The target was a small bacterial protein annotated as a toxin. Its binding site ran from the N-terminus across several strands to a helix and the neighboring loop, mixing hydrophobic side chains with exposed backbone and a few charges.

Target sequence: MGYSINFNVEKNQLLKESRGICFDDVINALERHMLVGNVGHPKQSKYPNQALFLIEIEAYIYVVPYVINKEKKEIYLKTVFPSRKYTKLYRRKE

The binder was a nanobody (VHH), which started as: ELQLVESGGGLVQAGGSLTVSCAASGRTISRFALGWSRQAPGKERELVAGIDTGGSAYYADSVKGRFTISRDNAKNTLYLQMNSLKPEDTAMYYCAALPGSGFPELMLSLKSYWGQGTQVTVSG

Predicted complex (target, then binder):
């Protein structure tokens, strides 16, 4: 019994139109071993069920904030954006 | 690509001890949360122990106090020390890796790296 991955459909469309990268791309990357980091939220006391996926898409690292709901077994994706900082730290050379 | 190979399984009498190891290759494990799961015949795979990138460990209630997980990033290896073994511990033991140190329960839900397993059989 695994966790489901959900997101706001309207946000997904907006991301696709405005950034060219959307939650469908995130899900595809997760299925293809493109996850390179899974880090807790810096303010854990304030956001205890939140974390960041770091995923590699086309040699760039994208940050995907998410919320976990353990009762529903749900991962809810909040947004996705590219990060120069994490690209510098995590990008695979090969 | 990260590859994981378990070793050290075998037959042991109830009350005995055994250490299983997981050797990683292809990538370093320093940025991976690591874990051990087990699967007995006819049962679902369960996560029995995990260890994050910083060395914090978690254990399932069924093994707490008897099993110890550890990692050696320099040797690219994960260990599970199993003490006070019971027949109920009989299972195929798999090591797993997932990047980061977020929520360890996601190791069974996300696309983790897995080894092929090592059999532990506890008799008596």
């Amino acid at each position: 019994m695994g966790y489901s991955i959900n997101f706001n459909v309207e946000k997904n469309q907006l991301l696709k139109e405005s950034r060219g990268i959307c939650f469908d791309d995130v899900i595809n990357a997760l299925e293809r071993h493109m996850l390179v980091g899974n880090v807790g939220h810096p303010k854990q006391s304030k956001y205890p069920n939140q974390a960041l996926f770091l995923i590699e898409i086309e040699a760039y690292i994208y940050v995907v904030p998410y919320v976990i709901n353990k009762e529903k077994k749900e991962i809810y994706l909040k947004t996705v954006f590219p990060s120069r900082k994490y690209t510098k730290l995590y990008r695979r050379k090969e | 690509e990260l590859q994981l190979v378990e070793s050290g399984g075998g037959l042991v009498q109830a009350g005995g001890s055994l250490t299983v190891s997981c050797a990683a290759s292809g990538r370093t494990i320093s940025r991976f949360a690591l874990g051990w799961s087990r699967q007995a015949p006819g049962k679902e795979r369960e996560l029995v122990a995990g260890i994050d990138t910083g060395g914090s460990a978690y254990y399932a209630d069924s093994v707490k106090g008897r099993f110890t997980i550890s990692r050696d990033n320099a040797k690219n290896t994960l260990y599970l020390q199993m003490n006070s073994l019971k027949p109920e511990d009989t299972a195929m033991y798999y090591c797993a890796a997932l990047p980061g140190s977020g929520f360890p329960e996601l190791m069974l839900s996300l696309k983790s790296y897995w080894g092929q397993g090592t059999q532990v059989t506890v008799s008596g």

Every structure and binding outcome here was computed rather than measured. Numbering is sequential along each chain, not an antibody scheme. The starting binder made most of its contacts through CDR3, and each design was built on the best one so far, called the parent sequence.

## Design 1: position 57

The mutation was A to T at position 57 in CDR2, where alanine had no stable contact with the target. With it introduced, predicted affinity held steady, and the parent sequence stayed. Threonine made no lasting contact either, which probably explains the indifference.

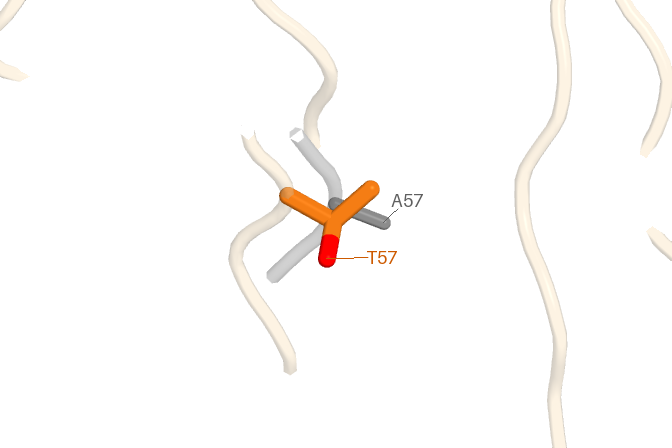
A to T at position 57, with no target residue near enough to draw; close-ups show old side chains in gray, new ones in orange and target residues in blue. The close-ups each come from a single predicted structure, whose polar contacts are dashed; the text goes by what most predictions agree on, which may be fewer bonds.

## Design 2: position 110

L to I at position 110 altered a CDR3 leucine that rested on target F53. Against the parent sequence, its predicted binding was judged worse. Isoleucine touched target L30 and F53, while binder R31 lost its hydrogen bond to the backbone of target L89. Branching nearer the backbone may have suited this hydrophobic spot less well.

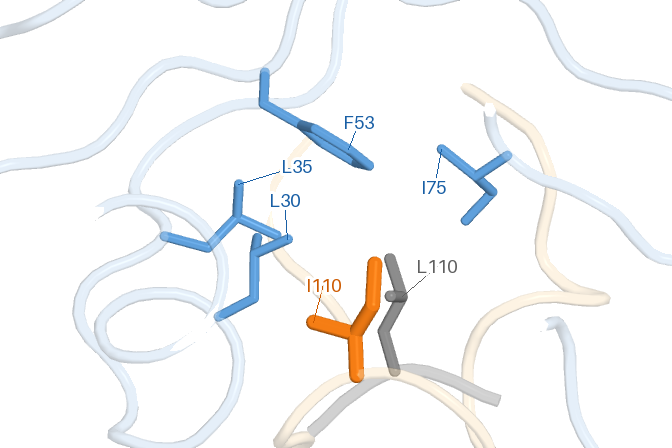
L to I at position 110, beside target L30, L35, F53 and I75.

## Design 3: positions 53, 101 and 102

This design combined T to S at position 53, S to D at position 101 and G to I at position 102. Binder T53, in CDR2, had no stable target contact, while S101 and G102 in CDR3 hydrogen bonded backbone to backbone with target N38. The variant was expected to bind far more avidly and became the parent sequence.

Both CDR3 positions still bonded to target N38, and I102 now also packed against it. S53 stayed out of contact. Replacing glycine plausibly buried more surface and stiffened the loop, though no single mutation could be credited.

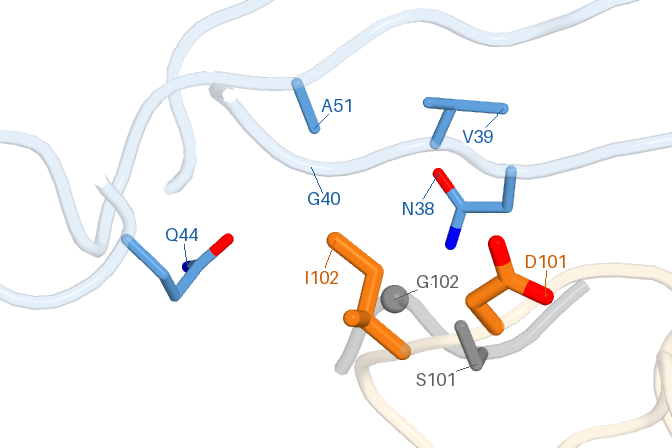
G to I at position 102 and S to D at position 101, near target N38, V39 and G40.

## Design 4: position 108

Consider L to N at position 108, a CDR3 site with no persistent target contact. Relative to the parent sequence, computed affinity was neither raised nor lowered, and the mutation was set aside. Asparagine found no partner either, and a new contact between binder E44 and target M1 apparently mattered little.

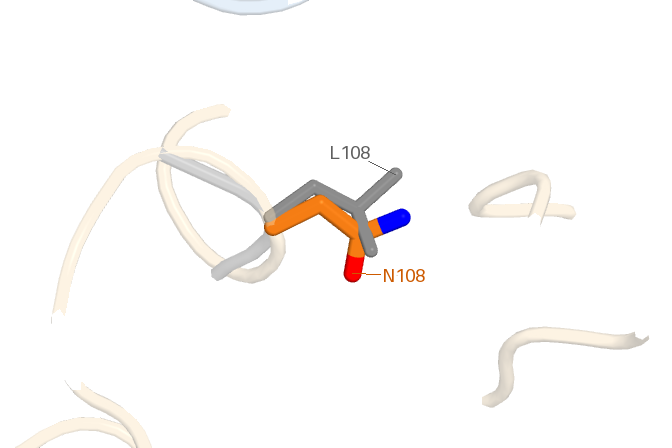
L to N at position 108, with no target residue in drawing range.

## Design 5: positions 102, 110 and 113

Here I to L at position 102 came with L to P at position 110 and Y to A at position 113. On the target, the isoleucine had touched N38, the leucine L30 and F53, and the tyrosine H33. The combination seemed to hurt predicted binding badly.

The binder could not be placed reliably, so there were no new contacts to read. Proline may have distorted CDR3, and alanine removed an aromatic ring, but their effects were not separated.

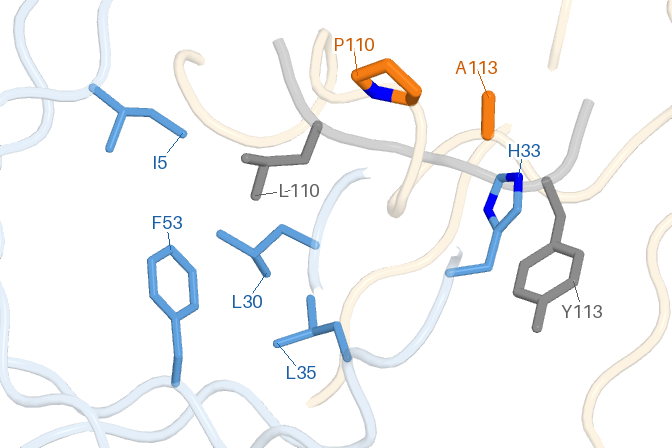
L to P at position 110 and Y to A at position 113, with target L30, H33, L35 and F53.

## Design 6: position 57

A to T at position 57 was tried again, with the alanine still out of contact. This binder matched the newer parent sequence in predicted binding and was not kept. Threonine again engaged nothing on the target, and binder E105 stopped packing against target K70 at no evident cost.

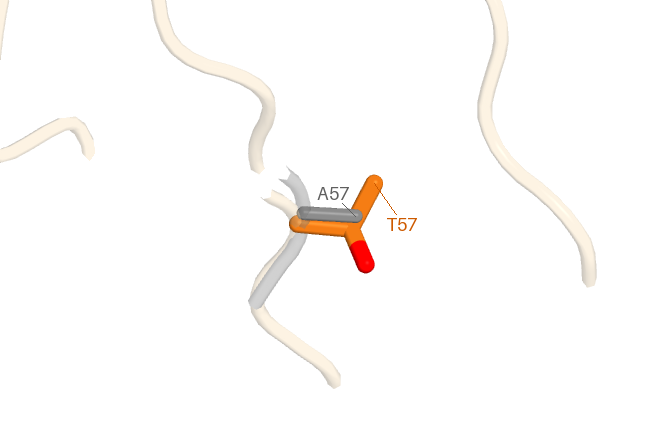
A to T at position 57, too far from the target for any of its residues to appear.

## Design 7: position 103

F to W at position 103 enlarged a CDR3 ring that lay against target Y66, I68 and K70. With tryptophan introduced, modelled affinity fell. It kept those neighbors and added target A51, so lost contacts did not explain the drop. The bulkier ring may have fitted less comfortably.

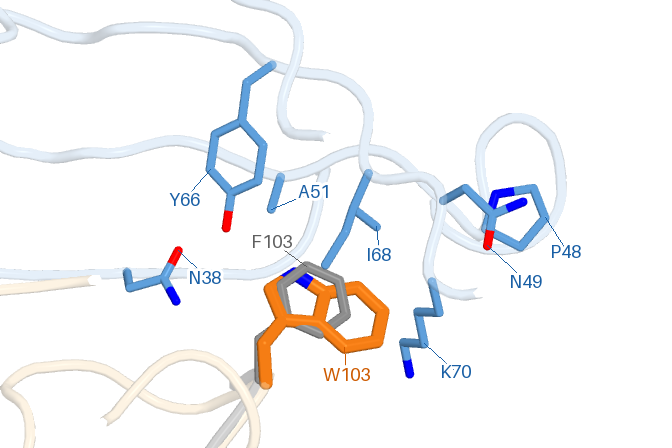
F to W at position 103, among target A51, Y66, I68 and K70.

## Design 8: positions 101, 103 and 111

The mutations were D to L at position 101, F to N at position 103 and K to R at position 111. Binder D101 had bonded to target N38, and F103 had covered target Y66, I68 and K70. Binder K111 had lain along target E31, R32 and H33, with a backbone bond to L30. Predicted binding was judged far worse.

L101 kept its backbone bond and R111 still met target E31 and H33, but N103 only grazed target I68. Trading a ring for a small polar group on a hydrophobic patch was the likeliest cause, though it was not isolated.

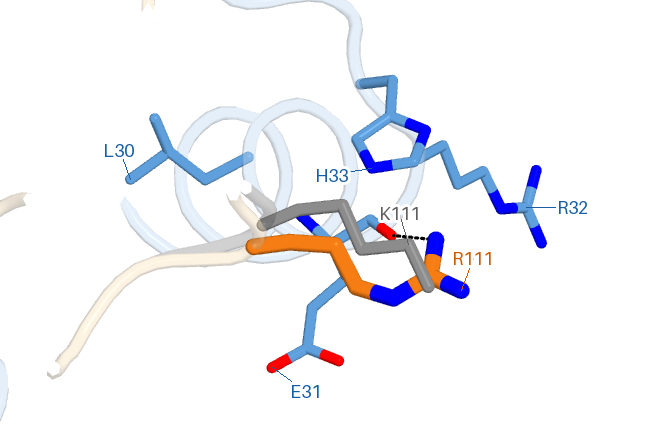
K to R at position 111, alongside target L30, E31, R32 and H33.

## Design 9: position 111

K to E at position 111 reversed the charge of the residue lying along target E31, R32 and H33. This binder was expected to bind less avidly than the parent sequence. Glutamate touched and hydrogen bonded to target H33 but lost the other contacts, including the backbone bond to L30. Repulsion from target E31 was a plausible reason.

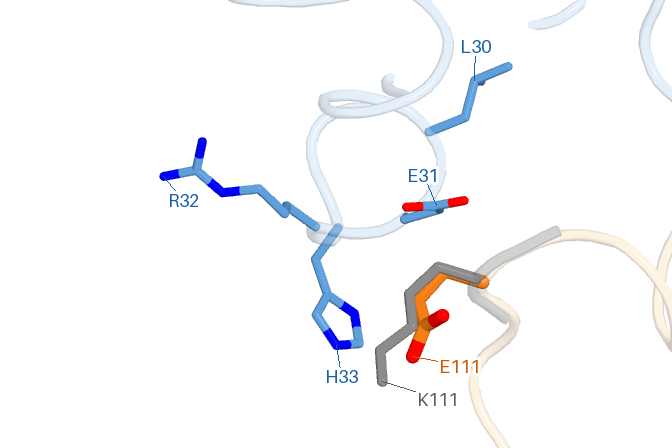
K to E at position 111, next to target L30, E31, R32 and H33.

## Design 10: positions 101 and 102

Take D to S at position 101 with I to G at position 102, which restored the starting residues at two sites bonded to target N38. Predicted affinity was sharply lowered.

Backbone bonds to target N38 survived, but the isoleucine's packing was gone. Since binder S53 remained, the gain in design 3 most likely came from one or both of these CDR3 positions.

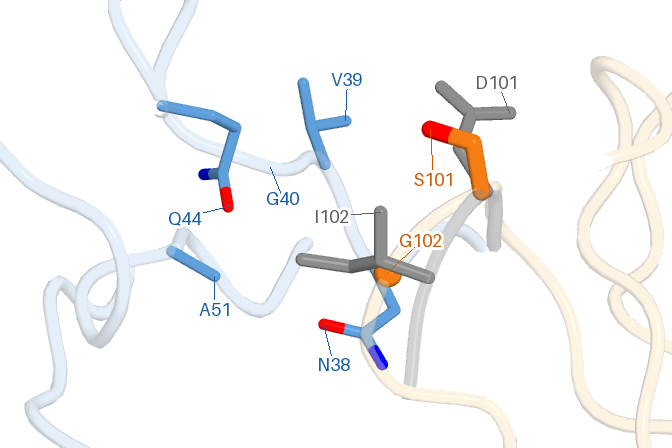
I to G at position 102 and D to S at position 101, by target N38, V39 and G40.

## Design 11: positions 99, 103 and 109

P to R at position 99 was joined by F to N at position 103 and S to I at position 109. On the target, the proline had touched L35 and V36, the phenylalanine Y66, I68 and K70, and the serine G2 and Y3. The set seemed to hurt predicted binding.

The binder shifted. R99 only brushed the target, N103 had no stable contact, and the salt bridge from binder E105 to target K70 broke. New contacts, including I109 against target I68 and I75, may have partly compensated.

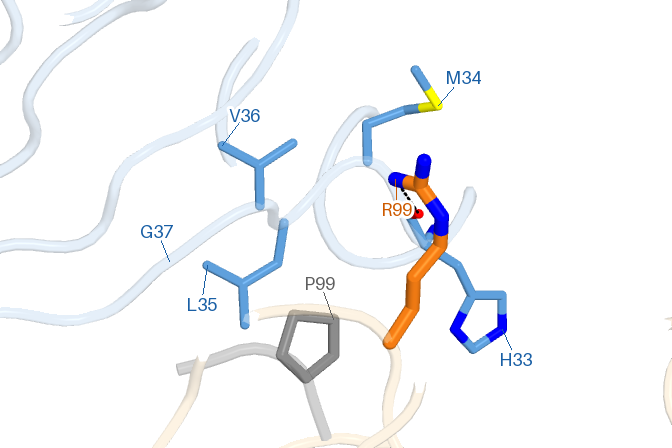
P to R at position 99, near target H33, M34, L35 and V36.

## Design 12: positions 105 and 113

This binder carried E to R at position 105, formerly salt bridged to target K70, and Y to F at position 113, formerly against target H33. It greatly underperformed the parent sequence in predicted binding.

Arginine put a positive charge beside target K70, and phenylalanine lost the H33 contact. Turning attraction into repulsion probably hurt, although either mutation could have contributed.

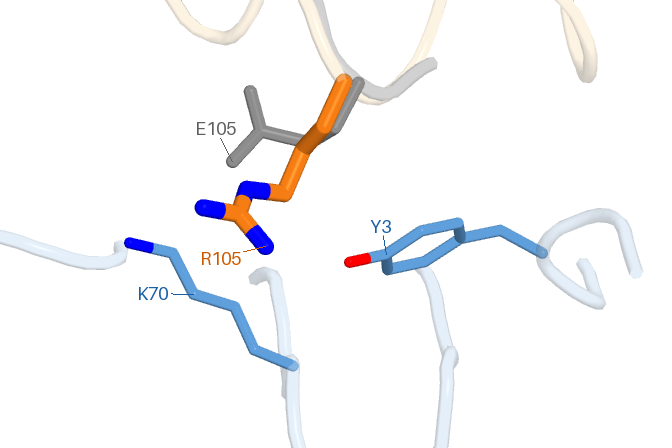
E to R at position 105, with target Y3 and K70.

## Design 13: position 112

S to Q at position 112 lengthened a CDR3 residue that only skimmed target H33. With glutamine in place, computed affinity fell. It made glancing contacts with target L30, H33 and L35, while binder S109, K111 and Y113 lost their packing on target G2, E31 and H33, respectively. The longer side chain may have displaced its neighbors.

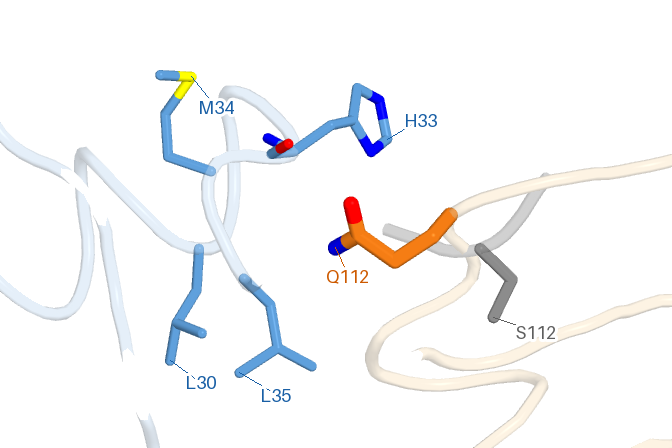
S to Q at position 112, close to target L30, H33, M34 and L35.

## Design 14: position 107

M to L at position 107 changed a CDR3 residue with no lasting target contact. Its predicted binding was judged better, and it became the parent sequence. Leucine made no stable contact either, so the contacts did not explain the gain. A less flexible side chain might have steadied the loop.

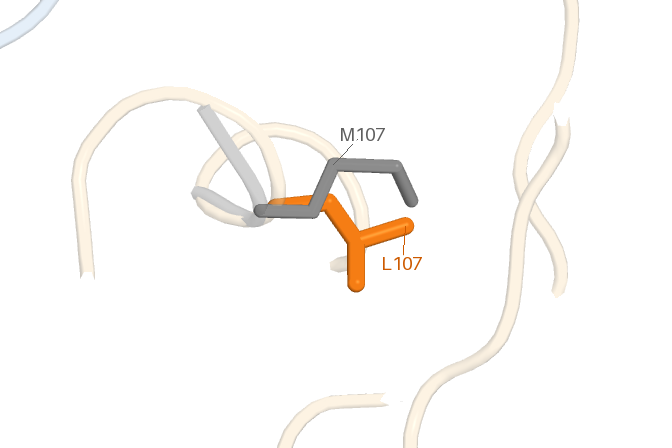
M to L at position 107, with no target residue close enough to show.

## Design 15: positions 33 and 108

A to V at position 33, in CDR1, was paired with L to N at position 108. Neither old residue consistently touched the target. This binder was expected to bind more avidly, and both mutations were carried forward.

The new residues also stayed out of contact, leaving the gain unexplained. Binder N108 had been neutral in design 4, which hinted at V33, but that was before neighboring position 107 changed.

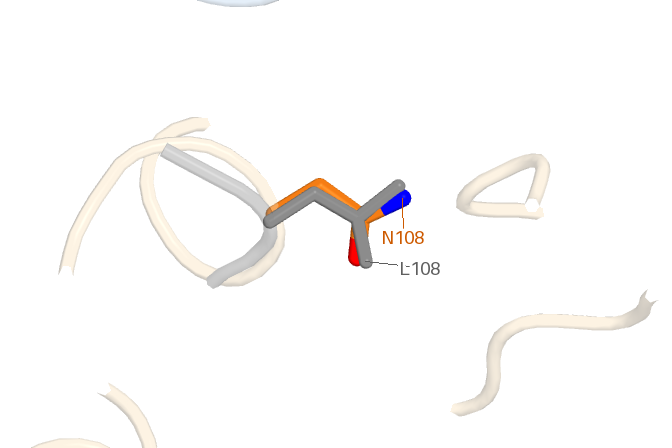
L to N at position 108, with no target residue nearby to draw.

## Design 16: positions 106 and 111

Consider L to F at position 106 with K to I at position 111. The leucine had nestled against target Y3, I68 and I75, and the lysine against target E31 and H33. Modelled affinity was greatly lowered.

F106 additionally reached target F53 and Y66, while I111 lost the backbone hydrogen bond to target H33. Crowding by the ring, loss of the positive charge near target E31, or the missing bond could have been responsible.

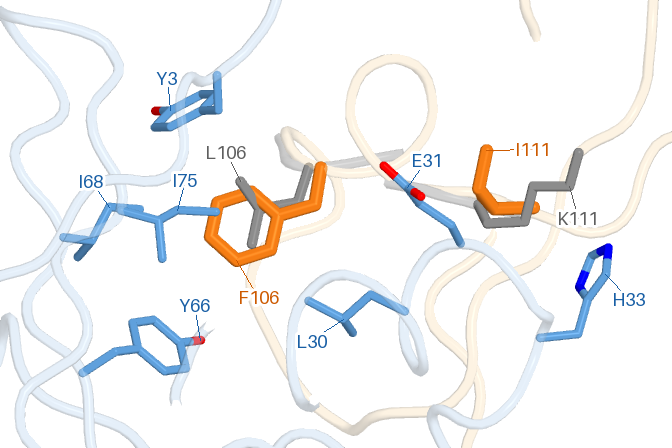
L to F at position 106 and K to I at position 111, with target Y3, E31, H33, Y66, I68 and I75.

## Design 17: positions 33, 102 and 109

This design made V to A at position 33, I to E at position 102 and S to T at position 109. The valine had been out of contact, the isoleucine had met target N38 and G40, and the serine target G2 and Y3. Predicted binding seemed to suffer heavily.

A33 remained out of contact, E102 gained a hydrogen bond to target Q44, and T109 lost target G2. Partly burying a carboxylate may have cost more than the new bond returned, though the three effects were entangled.

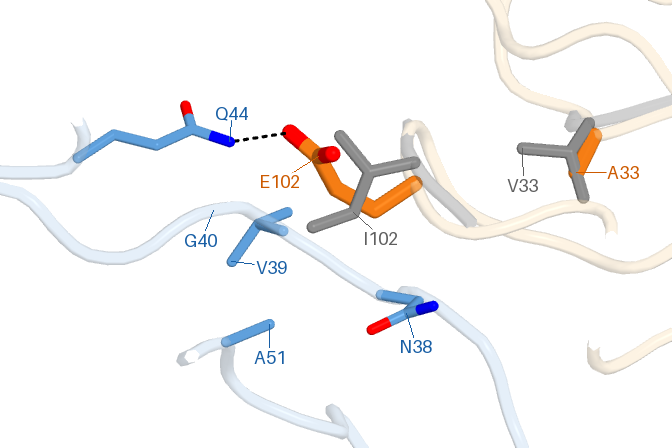
I to E at position 102 and V to A at position 33, with target N38, V39, G40 and Q44.

## Design 18: positions 101 and 102

D to G at position 101 and I to D at position 102 replaced both residues whose backbones bonded to target N38. This binder fell far short of the parent sequence in predicted binding.

Both bonds disappeared. D102 bonded to the backbone of target G40 instead, and binder F103 left target Y66 and K70. A flexible glycine beside a newly placed charge may have upset the pairing with the target strand.

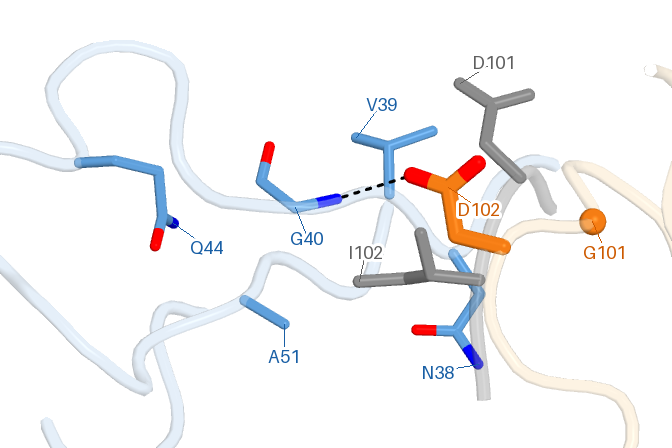
I to D at position 102 and D to G at position 101, beside target N38, V39 and G40.

## Design 19: positions 103 and 112

F to V at position 103 came with S to Q at position 112. The ring had covered target Y66, I68 and K70, while the serine had just brushed target H33. With both introduced, predicted affinity fell steeply.

Valine scarcely reached target N38, Y66 and I68, and glutamine only grazed target H33. Q112 had already hurt alone, and valine, too short to replace the ring, probably deepened the loss.

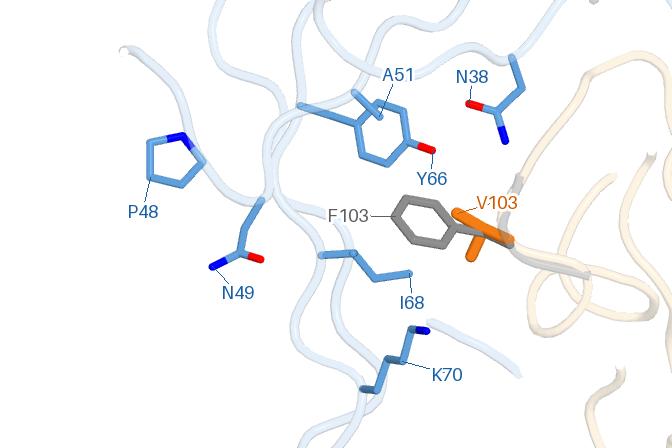
F to V at position 103, facing target N38, Y66, I68 and K70.

## What the predictions favored

Design 15 was the best overall, with far better predicted binding than the start. It carried A to V at position 33, T to S at position 53, S to D at position 101, G to I at position 102, M to L at position 107 and L to N at position 108.

Final sequence: ELQLVESGGGLVQAGGSLTVSCAASGRTISRFVLGWSRQAPGKERELVAGIDSGGSAYYADSVKGRFTISRDNAKNTLYLQMNSLKPEDTAMYYCAALPGDIFPELLNSLKSYWGQGTQVTVSG

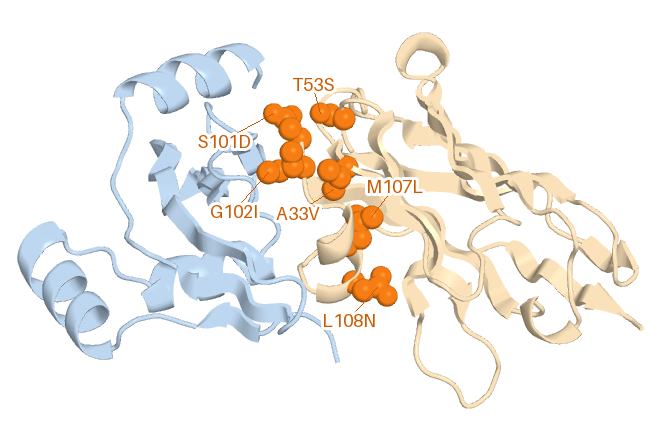
The whole final complex, with the target in pale blue, the binder in pale orange and side chains that differ from the start as orange spheres.

The predictions favored a CDR3 that hydrogen bonded to target N38 through the backbone of positions 101 and 102, with aspartate and isoleucine the best pair tried. Hydrophobic residues of the right size and shape surrounded that pairing: binder F103 on target Y66 and I68, L106 on target Y3, I68 and I75, L110 on target F53, and L98 and P99 on target L35.

Around them, the preferred binder had acidic E105 opposite target K70, basic K111 near target E31, Y113 on target H33, and small serines at 109 and 112. Binder V33, L107 and N108 came with predicted gains despite making no stable target contact.

The predictions argued most directly against tryptophan at binder position 103, isoleucine at 110, glutamate at 111 and glutamine at 112. Combined mutations also cautioned against glycine or an acid at 102, a small residue at 103, a positive charge at 105, a ring at 106 and proline at 110. Reaching more target residues did not by itself improve predicted binding, and fit and charge appeared to matter more.